The target is an ATP-grasp domain-containing protein from Bacillota.

Target sequence: MIFNYEKFFEENRLILNQVNFTPGSAIYRGWMMTPKQYQSFYSQLRDKYQIELLTSSEQYEQFHLFPNIYPELIEDTPKMLTFPLGTRVDIEKIRSQMSVFMIKDYVKSAKGTELPSRISSAISQQQLDEYLEIFYRYRGDLLTGGICIKEYVELKTLNGRHNEYRVFYANGKMFCIAESEANDEFTTQPPRELVEKYQHLPSPFYTVDYAELADGSWIVIEAGDGQVSGLSDHQDRAAFMSSLCN

Starting minibinder sequence: MSSYSFPGMPRSAEAVREALRQFTDDPAEVEAALARILARARRVLGDDDLDEDSFSDPFVSALGIGLIVLLR

In silico complex, binder last:
């Protein structure tokens, strides 16, 4: 089934293309929603259409907002500090935790940024405030929840490519390990024990992204709600859909 | 750089038009809606050069169409 994006995302009106279907469970596939939008989407599907989304509003919010899932990932992901909207982003607090950092949203962004991909924590508060002003202009209305300050790590790079994998997890099972493109130059995969460590996070459908560092070790880059996470063009789409539907 | 997609999303301007026709019988509204999707994609993705050929990228189509996948 499909729905009209503009009517839902801009007007909060859920309009499906079909009126005759068997009630049941479902998943969403498409652009990320705010937690409030997802709650409304969940409620309209349930109340108007007798469709129960597999992922609850609480599970969506936990996995969609990076600060909410970070505690589950802390052993294997770079250090992160969070600064809710309206709070001061203090360079001294950043400097006490990390030497080089990135400025990120609470959610993934599809839009590029004019900011450096890495920033020294030795900068002044004034320089940080200038970078934050650029980030706020770039994000505009898309800024959600606050600012994440994430420790910069050097990813392994060959011919401008990273060795990254997105793993989808559904109902306690791992499936659809995504390689970043047909990456013949990389011969290593995420350690099995690392990928298995994250197979029991508290959501029925989620992703965890893994990357190899320049030193050959592996980290978790992030996790996310599976509904708003894309597949690599090299993944078996038929096997992906079969795994979700069974 | 990794490339990600939404399985089952339309991947051409005509496929998006087919989807939009499920919500309106007005051909002029279908074209107006398609134009609004491109305008939104230019803002959200930060790429002023997007045009109808850009619907080969399902992330562009996802700004006009959402998918609901019924489970057994």
């Amino acid at each position: 089934m499909i729905f009209n994006y503009e009517k839902f995302f801009e007007e909060n009106r859920l309009i499906l293309n079909q009126v005759n279907f068997t009630p049941g469970s479902a998943i969403y596939r498409g652009w990320m929603m705010t937690p409030k939008q997802y709650q409304s989407f969940y409620s309209q599907l349930r109340d108007k259409y007798q469709i129960e989304l597999l992922t609850s509003s609480e599970q969506y919010e936990q996995f969609h907002l990076f600060p909410n899932i970070y505690p589950e990932l802390i052993e294997d992901t770079p250090k992160m500090l969070t600064f809710p909207l309206g709070t001061r982003v203090d360079i001294e607090k950043i400097r006490s935790q990390m030497s080089v950092f990135m400025i990120k949203d609470y959610v993934k962004s599809a839009k590029g940024t004019e900011l450096p991909s890495r920033i020294s924590s030795a900068i002044s508060q004034q320089q940080l405030d200038e970078y934050l002003e650029i980030f706020y202009r770039y994000r505009g209305d898309l800024l959600t929840g606050g600012i994440c300050i994430k420790e910069y790590v050097e990813l392994k790079t060959l011919n401008g490519r990273h060795n990254e994998y997105r793993v989808f997890y559904a109902n306690g099972k791992m499936f659809c390990i995504a390689e970043s493109e047909a990456n013949d130059e990389f011969t290593t995969q995420p350690p099995r024990e690392l990928v298995e460590k994250y197979q029991h996070l508290p959501s029925p459908f989620y992703t965890v992204d893994y990357a190899e560092l320049a030193d050959g070790s592996w980290i978790v880059i992030e996790a996310g709600d599976g509904q708003v996470s894309g597949l690599s063009d090299h993944q078996d789409r038929a096997a992906f859909m079969s795994s979700l539907c069974n | 750089m990794s490339s990600y997609s939404f399985p089952g999303m339309p991947r051409s301007a005509e496929a998006v038009r087919e989807a939009l026709r499920q919500f309106t019988d007005d051909p002029a509204e279908v074209e107006a809606a398609l134009a609004r999707i491109l305008a939104r994609a230019r803002r959200v993705l930060g790429d002023d050069d997007l045009d109808e050929d850009s619907f080969s990228d399902p992330f562009v189509s996802a700004l006009g169409i959402g998918l609901i996948v019924l489970l057994r």

All structures here are models, and every effect on binding is predicted from them rather than measured.

Incorporating L63M+L71A into the starting design is predicted to reduce affinity sharply. Binder Met63 rests on target Trp31 as leucine did. Ala71 keeps its backbone hydrogen bond to target Ser25 but no longer reaches Ala26, Leu54 or Cys245, and binder Val69 loses target Ile27. The lost nonpolar packing is a likely cost, though neither substitution is tested alone.

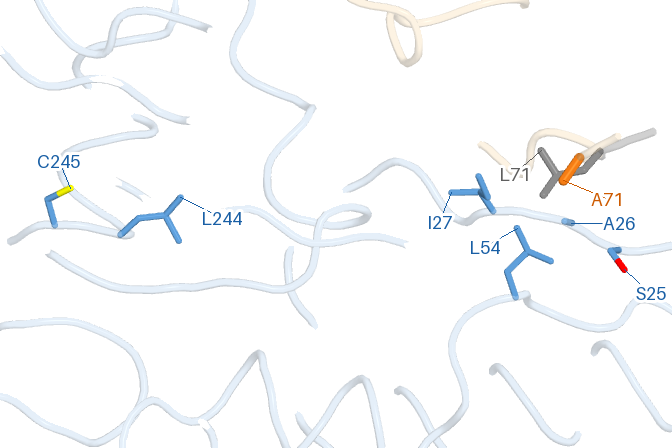
L71A beside target Ser25, Ala26, Ile27, Leu54, Leu244 and Cys245, with the old side chain gray, the new one orange and target residues blue. These views use one predicted model apiece and draw its polar contacts as dashes; some don't hold up in repeat predictions, and the text doesn't count them.

A33S appears beneficial to predicted binding and is carried forward in the running best. Ala33, in the binder's second helix, has no consistent target contact, while serine just grazes target Glu6. A hydroxyl may suit that acidic neighbor, but so faint a contact does not really explain the gain.

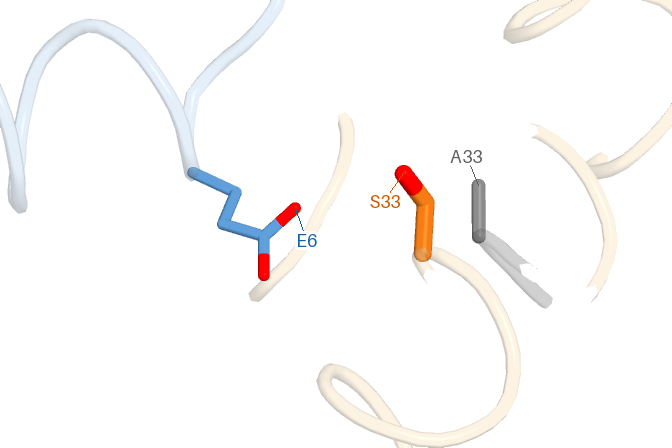
A33S beside target Glu6.

The Q22M variant is predicted to be a weaker binder than the running best. Gln22, in the binder's first helix, hydrogen-bonds to target Asn17. Methionine still lies against Asn17 and also reaches target Ile2, but gives up the hydrogen bond, which seems to be worth more than the added packing.

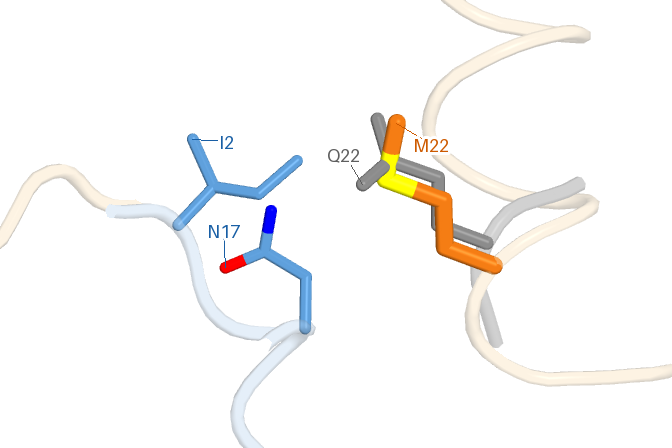
Q22M with target Ile2 and Asn17.

Incorporating F6E+M9S is expected to lower affinity greatly. In the binder's opening loop, Phe6 lies against target Arg29, whereas Glu6 contacts and hydrogen-bonds to target Trp31. Ser9 loses methionine's light touch on target Arg29 and Gly30. Binder Pro7 picks up those residues, but binder Val44 and Val69 lose target Trp31 and Ile27, respectively. Replacing hydrophobic side chains with polar ones may unsettle the loop's seating.

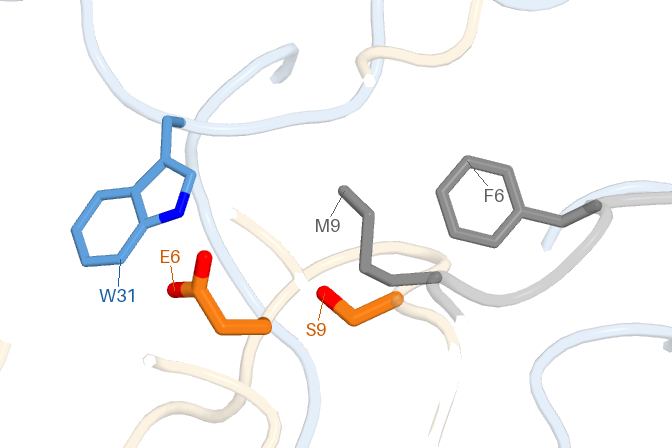
F6E+M9S near target Trp31, with the old binder overlaid on the new pose.

L45I+L71Y appears highly detrimental to modelled binding. Binder Leu45 brushes target Trp31, Ala110 and Lys111, and isoleucine brushes only Lys111. Tyr71 retains leucine's contacts and adds a hydrogen bond to target Asn171. However, binder Val69 and Leu70 lose target Ile27 and Ile51, and binder Arg11 loses a salt bridge to target Asp233. The larger ring may displace the adjoining strand.

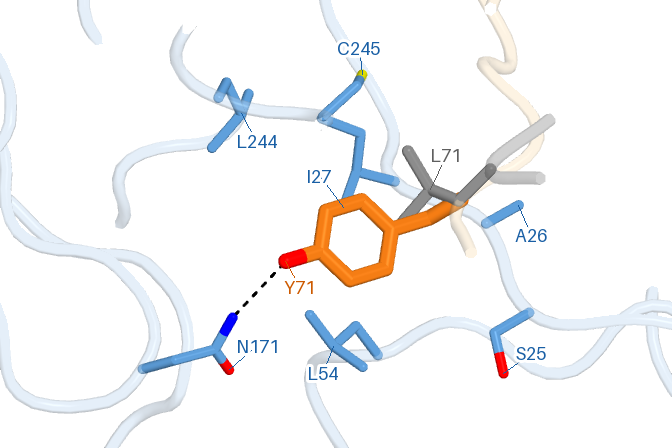
L71Y among target Ser25, Ala26, Ile27, Leu54, Asn171, Leu244 and Cys245.

The A62L+G66S variant is computed to bind more weakly than the running best. Binder Leu62 adds target Gly30 to alanine's Trp31 contact, and binder Ile37 gains target Glu6. On the binder's strand, Ser66 keeps the backbone bond to target Phe3 and now presses against Phe3, Tyr5 and Tyr28. These extra contacts may reflect crowding, or a hydroxyl poorly accommodated among aromatic rings.

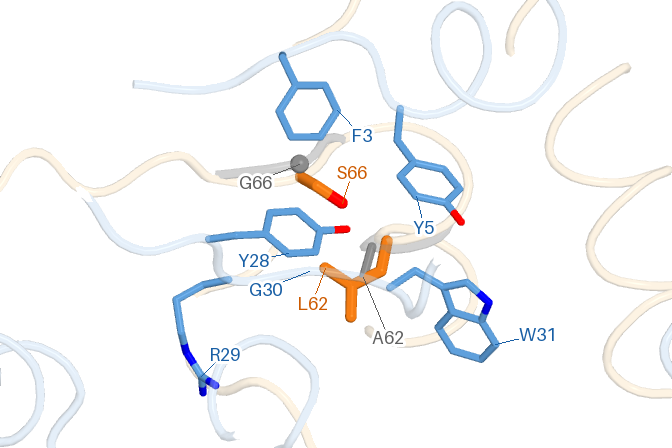
A62L+G66S with target Phe3, Tyr5, Tyr28, Arg29, Gly30 and Trp31.

Incorporating Q22L+L67R is predicted to cut affinity substantially. Binder Leu22, like methionine, trades the hydrogen bond to target Asn17 for contact with Ile2. Binder Arg67 preserves the backbone pairing and packing with target Arg29, but puts a positive charge beside it. Binder Glu29 also approaches the like-charged target Glu6, and binder Arg11 loses its salt bridge. Both repulsion and lost polar bonds could contribute.

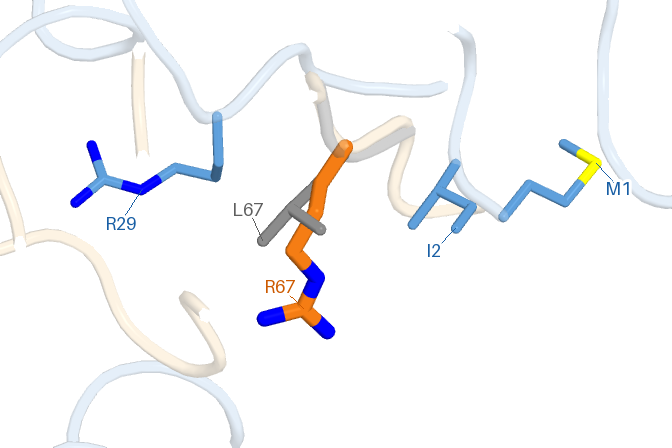
L67R beside target Met1, Ile2 and Arg29.

A19L appears strongly detrimental to predicted binding. Ala19, in the binder's first helix, only skims target Ile2, while leucine packs against it. That contact does not account for the decline, although the space may simply be too tight for a larger side chain.

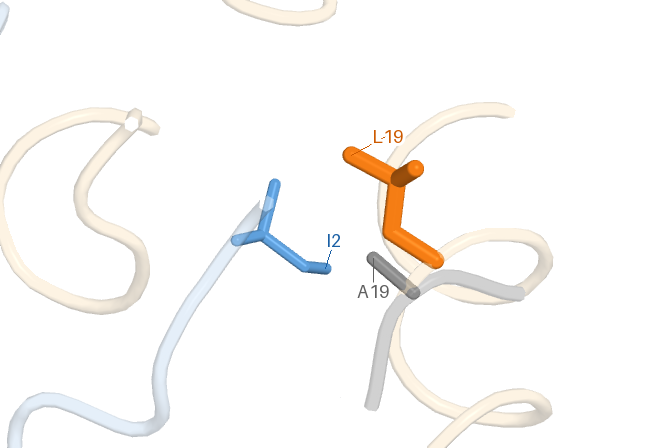
A19L beside target Ile2.

The S2A+G66F variant is predicted to be a far weaker binder than the running best. The binder cannot be placed reliably, so its new contacts are unknown. Beforehand, binder Ser2 has no stable target contact, whereas Gly66 pairs with the backbone of target Phe3. Phenylalanine is therefore the likelier cause, since a bulky ring could obstruct that close pairing.

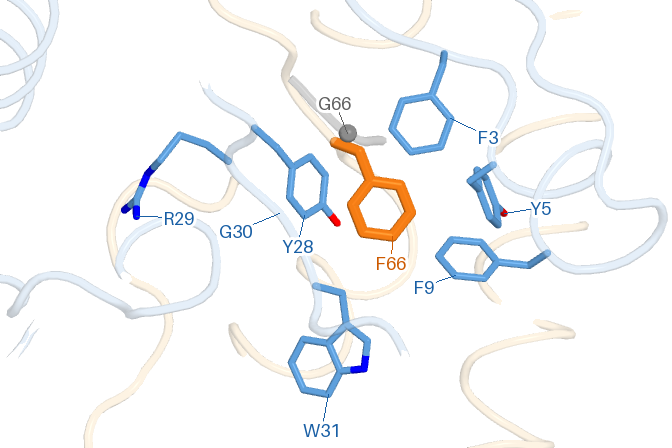
G66F with target Phe3, Tyr5, Phe9, Tyr28, Arg29, Gly30 and Trp31.

Incorporating P7Y+I68F is expected to reduce affinity. Binder Tyr7 reaches target Met241, where proline has no steady partner in the running best. On the strand, Phe68 keeps target Met1 and Phe3 along with Leu45, but exchanges Phe41 for Leu16 and Ile51. Binder Val69 loses target Ile27. Branched isoleucine may fit this hydrophobic pocket better, or removing proline may loosen the loop.

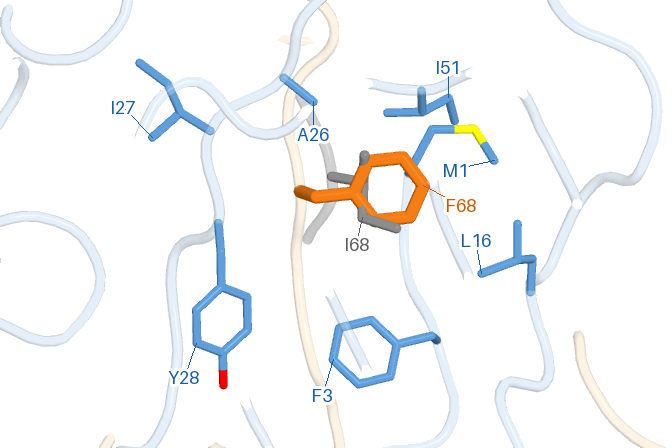
I68F among target Met1, Phe3, Leu16, Ala26, Ile27, Tyr28 and Ile51.

P58R appears very damaging to computed binding. Neither residue at this position in the binder's fourth helix makes lasting contact with the target. The salt bridge from binder Arg11 to target Asp233 disappears, but the contacts offer no clear explanation. Proline may help shape the binder itself.

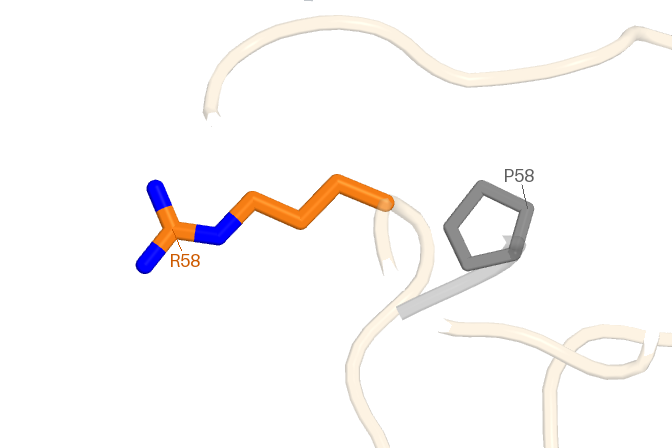
P58R with the old binder overlaid on the new pose and no target residue near enough to draw.

The F59E+L63I variant is modelled as a weaker binder than the running best. Both positions, in the binder's fourth helix, still contact target Trp31, but Glu59 lacks phenylalanine's contact with target Gly230. A carboxylate is probably a poorer cover for the tryptophan, and β-branched isoleucine may suit the helix less well.

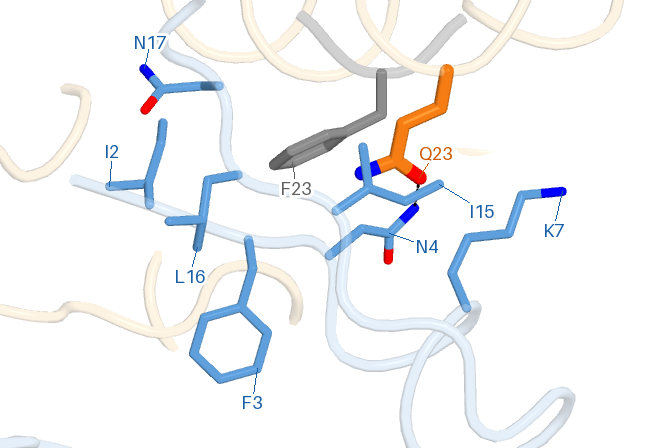
F23Q from the design described next, with target Ile2, Phe3, Asn4, Lys7, Ile15, Leu16 and Asn17.

Against that same running best, incorporating F23Q+L70Q is predicted to reduce affinity severely. Binder Phe23 nestles among target Ile2, Phe3, Asn4, Ile15, Leu16 and Asn17. Glutamine hydrogen-bonds to Asn4 and otherwise contacts only Lys7 and Ile15. Binder Gln70 keeps target Met1 but trades Ile51 for a hydrogen bond to the Thr22 backbone. The pose shifts, and binder Gln22 loses its bond to target Asn17. The new polar bonds apparently cannot replace hydrophobic burial.

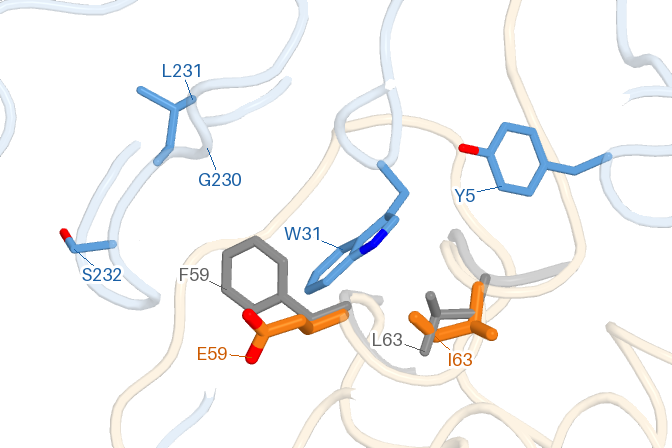
F59E+L63I with target Tyr5, Trp31, Gly230, Leu231 and Ser232.

S3R+L63H appears beneficial to predicted binding, and both substitutions join A33S in the running best. Binder Ser3 has no persistent contact in the preceding best design, whereas Arg3 forms a backbone-to-backbone hydrogen bond with target Asp233. His63 lies against target Trp31 as leucine did. A better anchored loop or favorable ring packing could be responsible. Binder Arg11 loses its salt bridge here too, suggesting that it is dispensable.

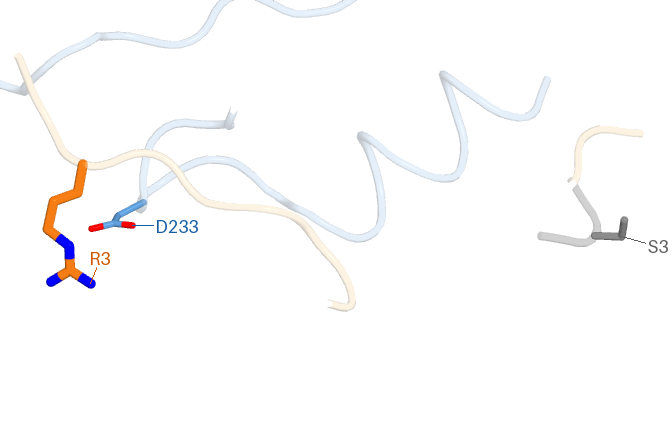
S3R beside target Asp233, with the old binder overlaid on the new pose.

The R40Y+L71M variant is predicted to bind more weakly than the new running best. Tyr40, in the binder's second helix, keeps arginine's packing against target Phe9 but cannot form its salt bridge with Glu10. Binder Met71 retains leucine's contacts and adds target Leu54, and binder Arg11 regains target Asp233. The missing charge at position 40 plausibly outweighs these additions.

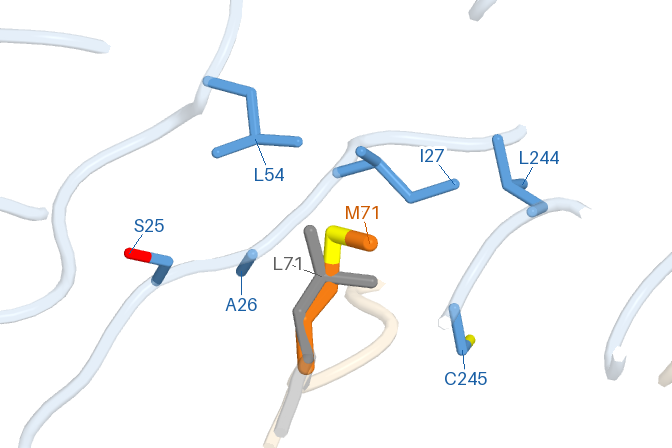
L71M among target Ser25, Ala26, Ile27, Leu54, Leu244 and Cys245.

Incorporating R40Q is expected to lower affinity. The shorter, neutral glutamine loses both target Phe9 and Glu10, and binder Glu29 and Arg36 no longer interact with target Lys7. This single substitution supports the idea that arginine's reach and charge both serve this site.

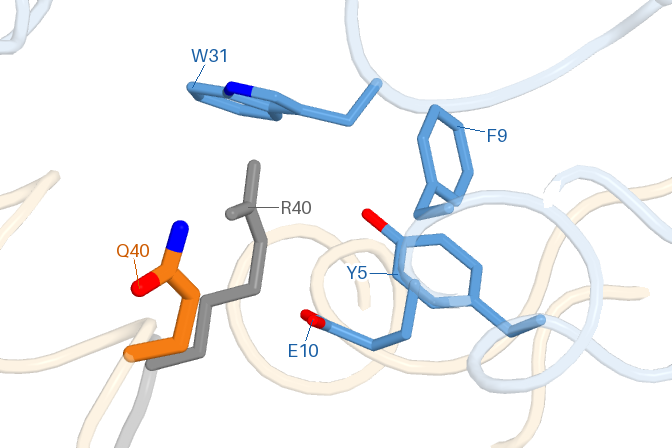
R40Q with target Tyr5, Phe9, Glu10 and Trp31.

S5F+I65V appears highly detrimental to modelled binding. Binder Phe5 keeps the backbone bond to target Leu231, but replaces serine's hydrogen bond to Arg237 with packing against Ser232, Asp233 and Arg237. Binder Val65 only grazes target Ile2 and Tyr5, whereas isoleucine sits against Ile2. Binder Arg3, Phe6 and Glu29 also lose their links to target Asp233, Arg29 and Lys7, respectively. A disturbed loop and thinner strand packing may both matter.

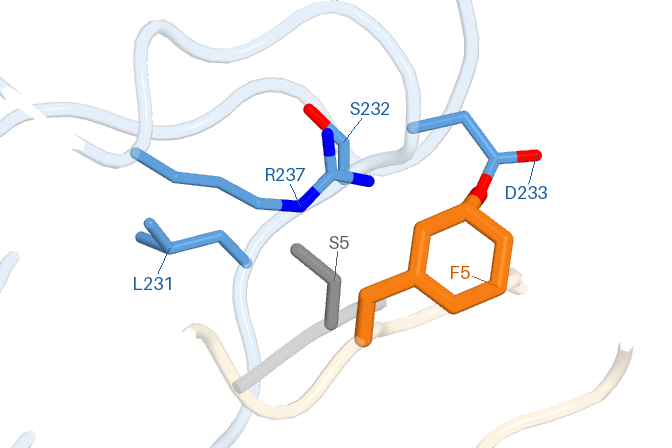
S5F beside target Leu231, Ser232, Asp233 and Arg237.

The best design overall carries S3R+A33S+L63H. It is predicted to bind far better than the start, with a confidently modelled interface.

Final sequence: MSRYSFPGMPRSAEAVREALRQFTDDPAEVEASLARILARARRVLGDDDLDEDSFSDPFVSAHGIGLIVLLR

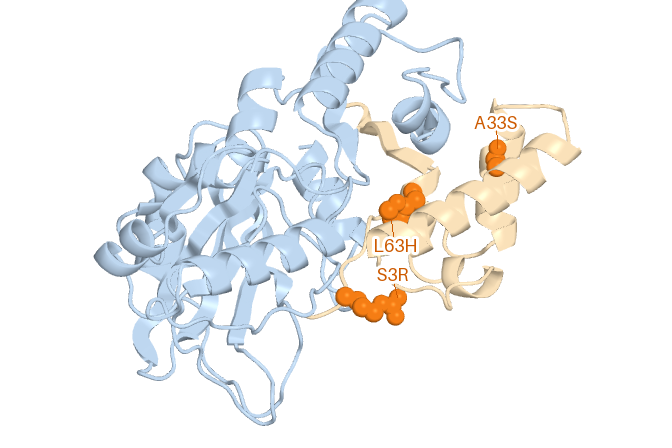
The final complex, with the target pale blue, the binder pale orange and the side chains changed by S3R+A33S+L63H as orange spheres.

For this target, the predictions favor an extended binder segment, Gly64 through Leu71, whose backbone pairs with target Met1, Phe3 and Tyr5 on one side and Ser25, Ile27 and Arg29 on the other. They favor glycine at binder position 66 and aliphatic side chains at 65 and 67 through 71, although this evidence comes from paired substitutions.

Around that strand, the preferred binder has aromatic Phe23 in the patch by target Ile15 and Leu16, Gln22 hydrogen-bonding to target Asn17, and long, positive Arg40 reaching target Glu10. It keeps a small residue at 19, serine at 33 and proline at 58. Binder Val44, Leu45, Phe59, Ala62 and His63 cover target Trp31 with nonpolar or aromatic groups. In the opening loop, binder Arg3 and Ser5 bond to the target backbone at Asp233 and Leu231, while binder Tyr4, Phe6 and Pro7 supply packing.

The predictions disfavor added bulk at binder positions 19 and 66, polar replacements for the hydrophobic anchors, a positive charge beside target Arg29, and giving up the polar bonds at binder positions 22 and 40. Added contact alone is a poor guide to better predicted binding.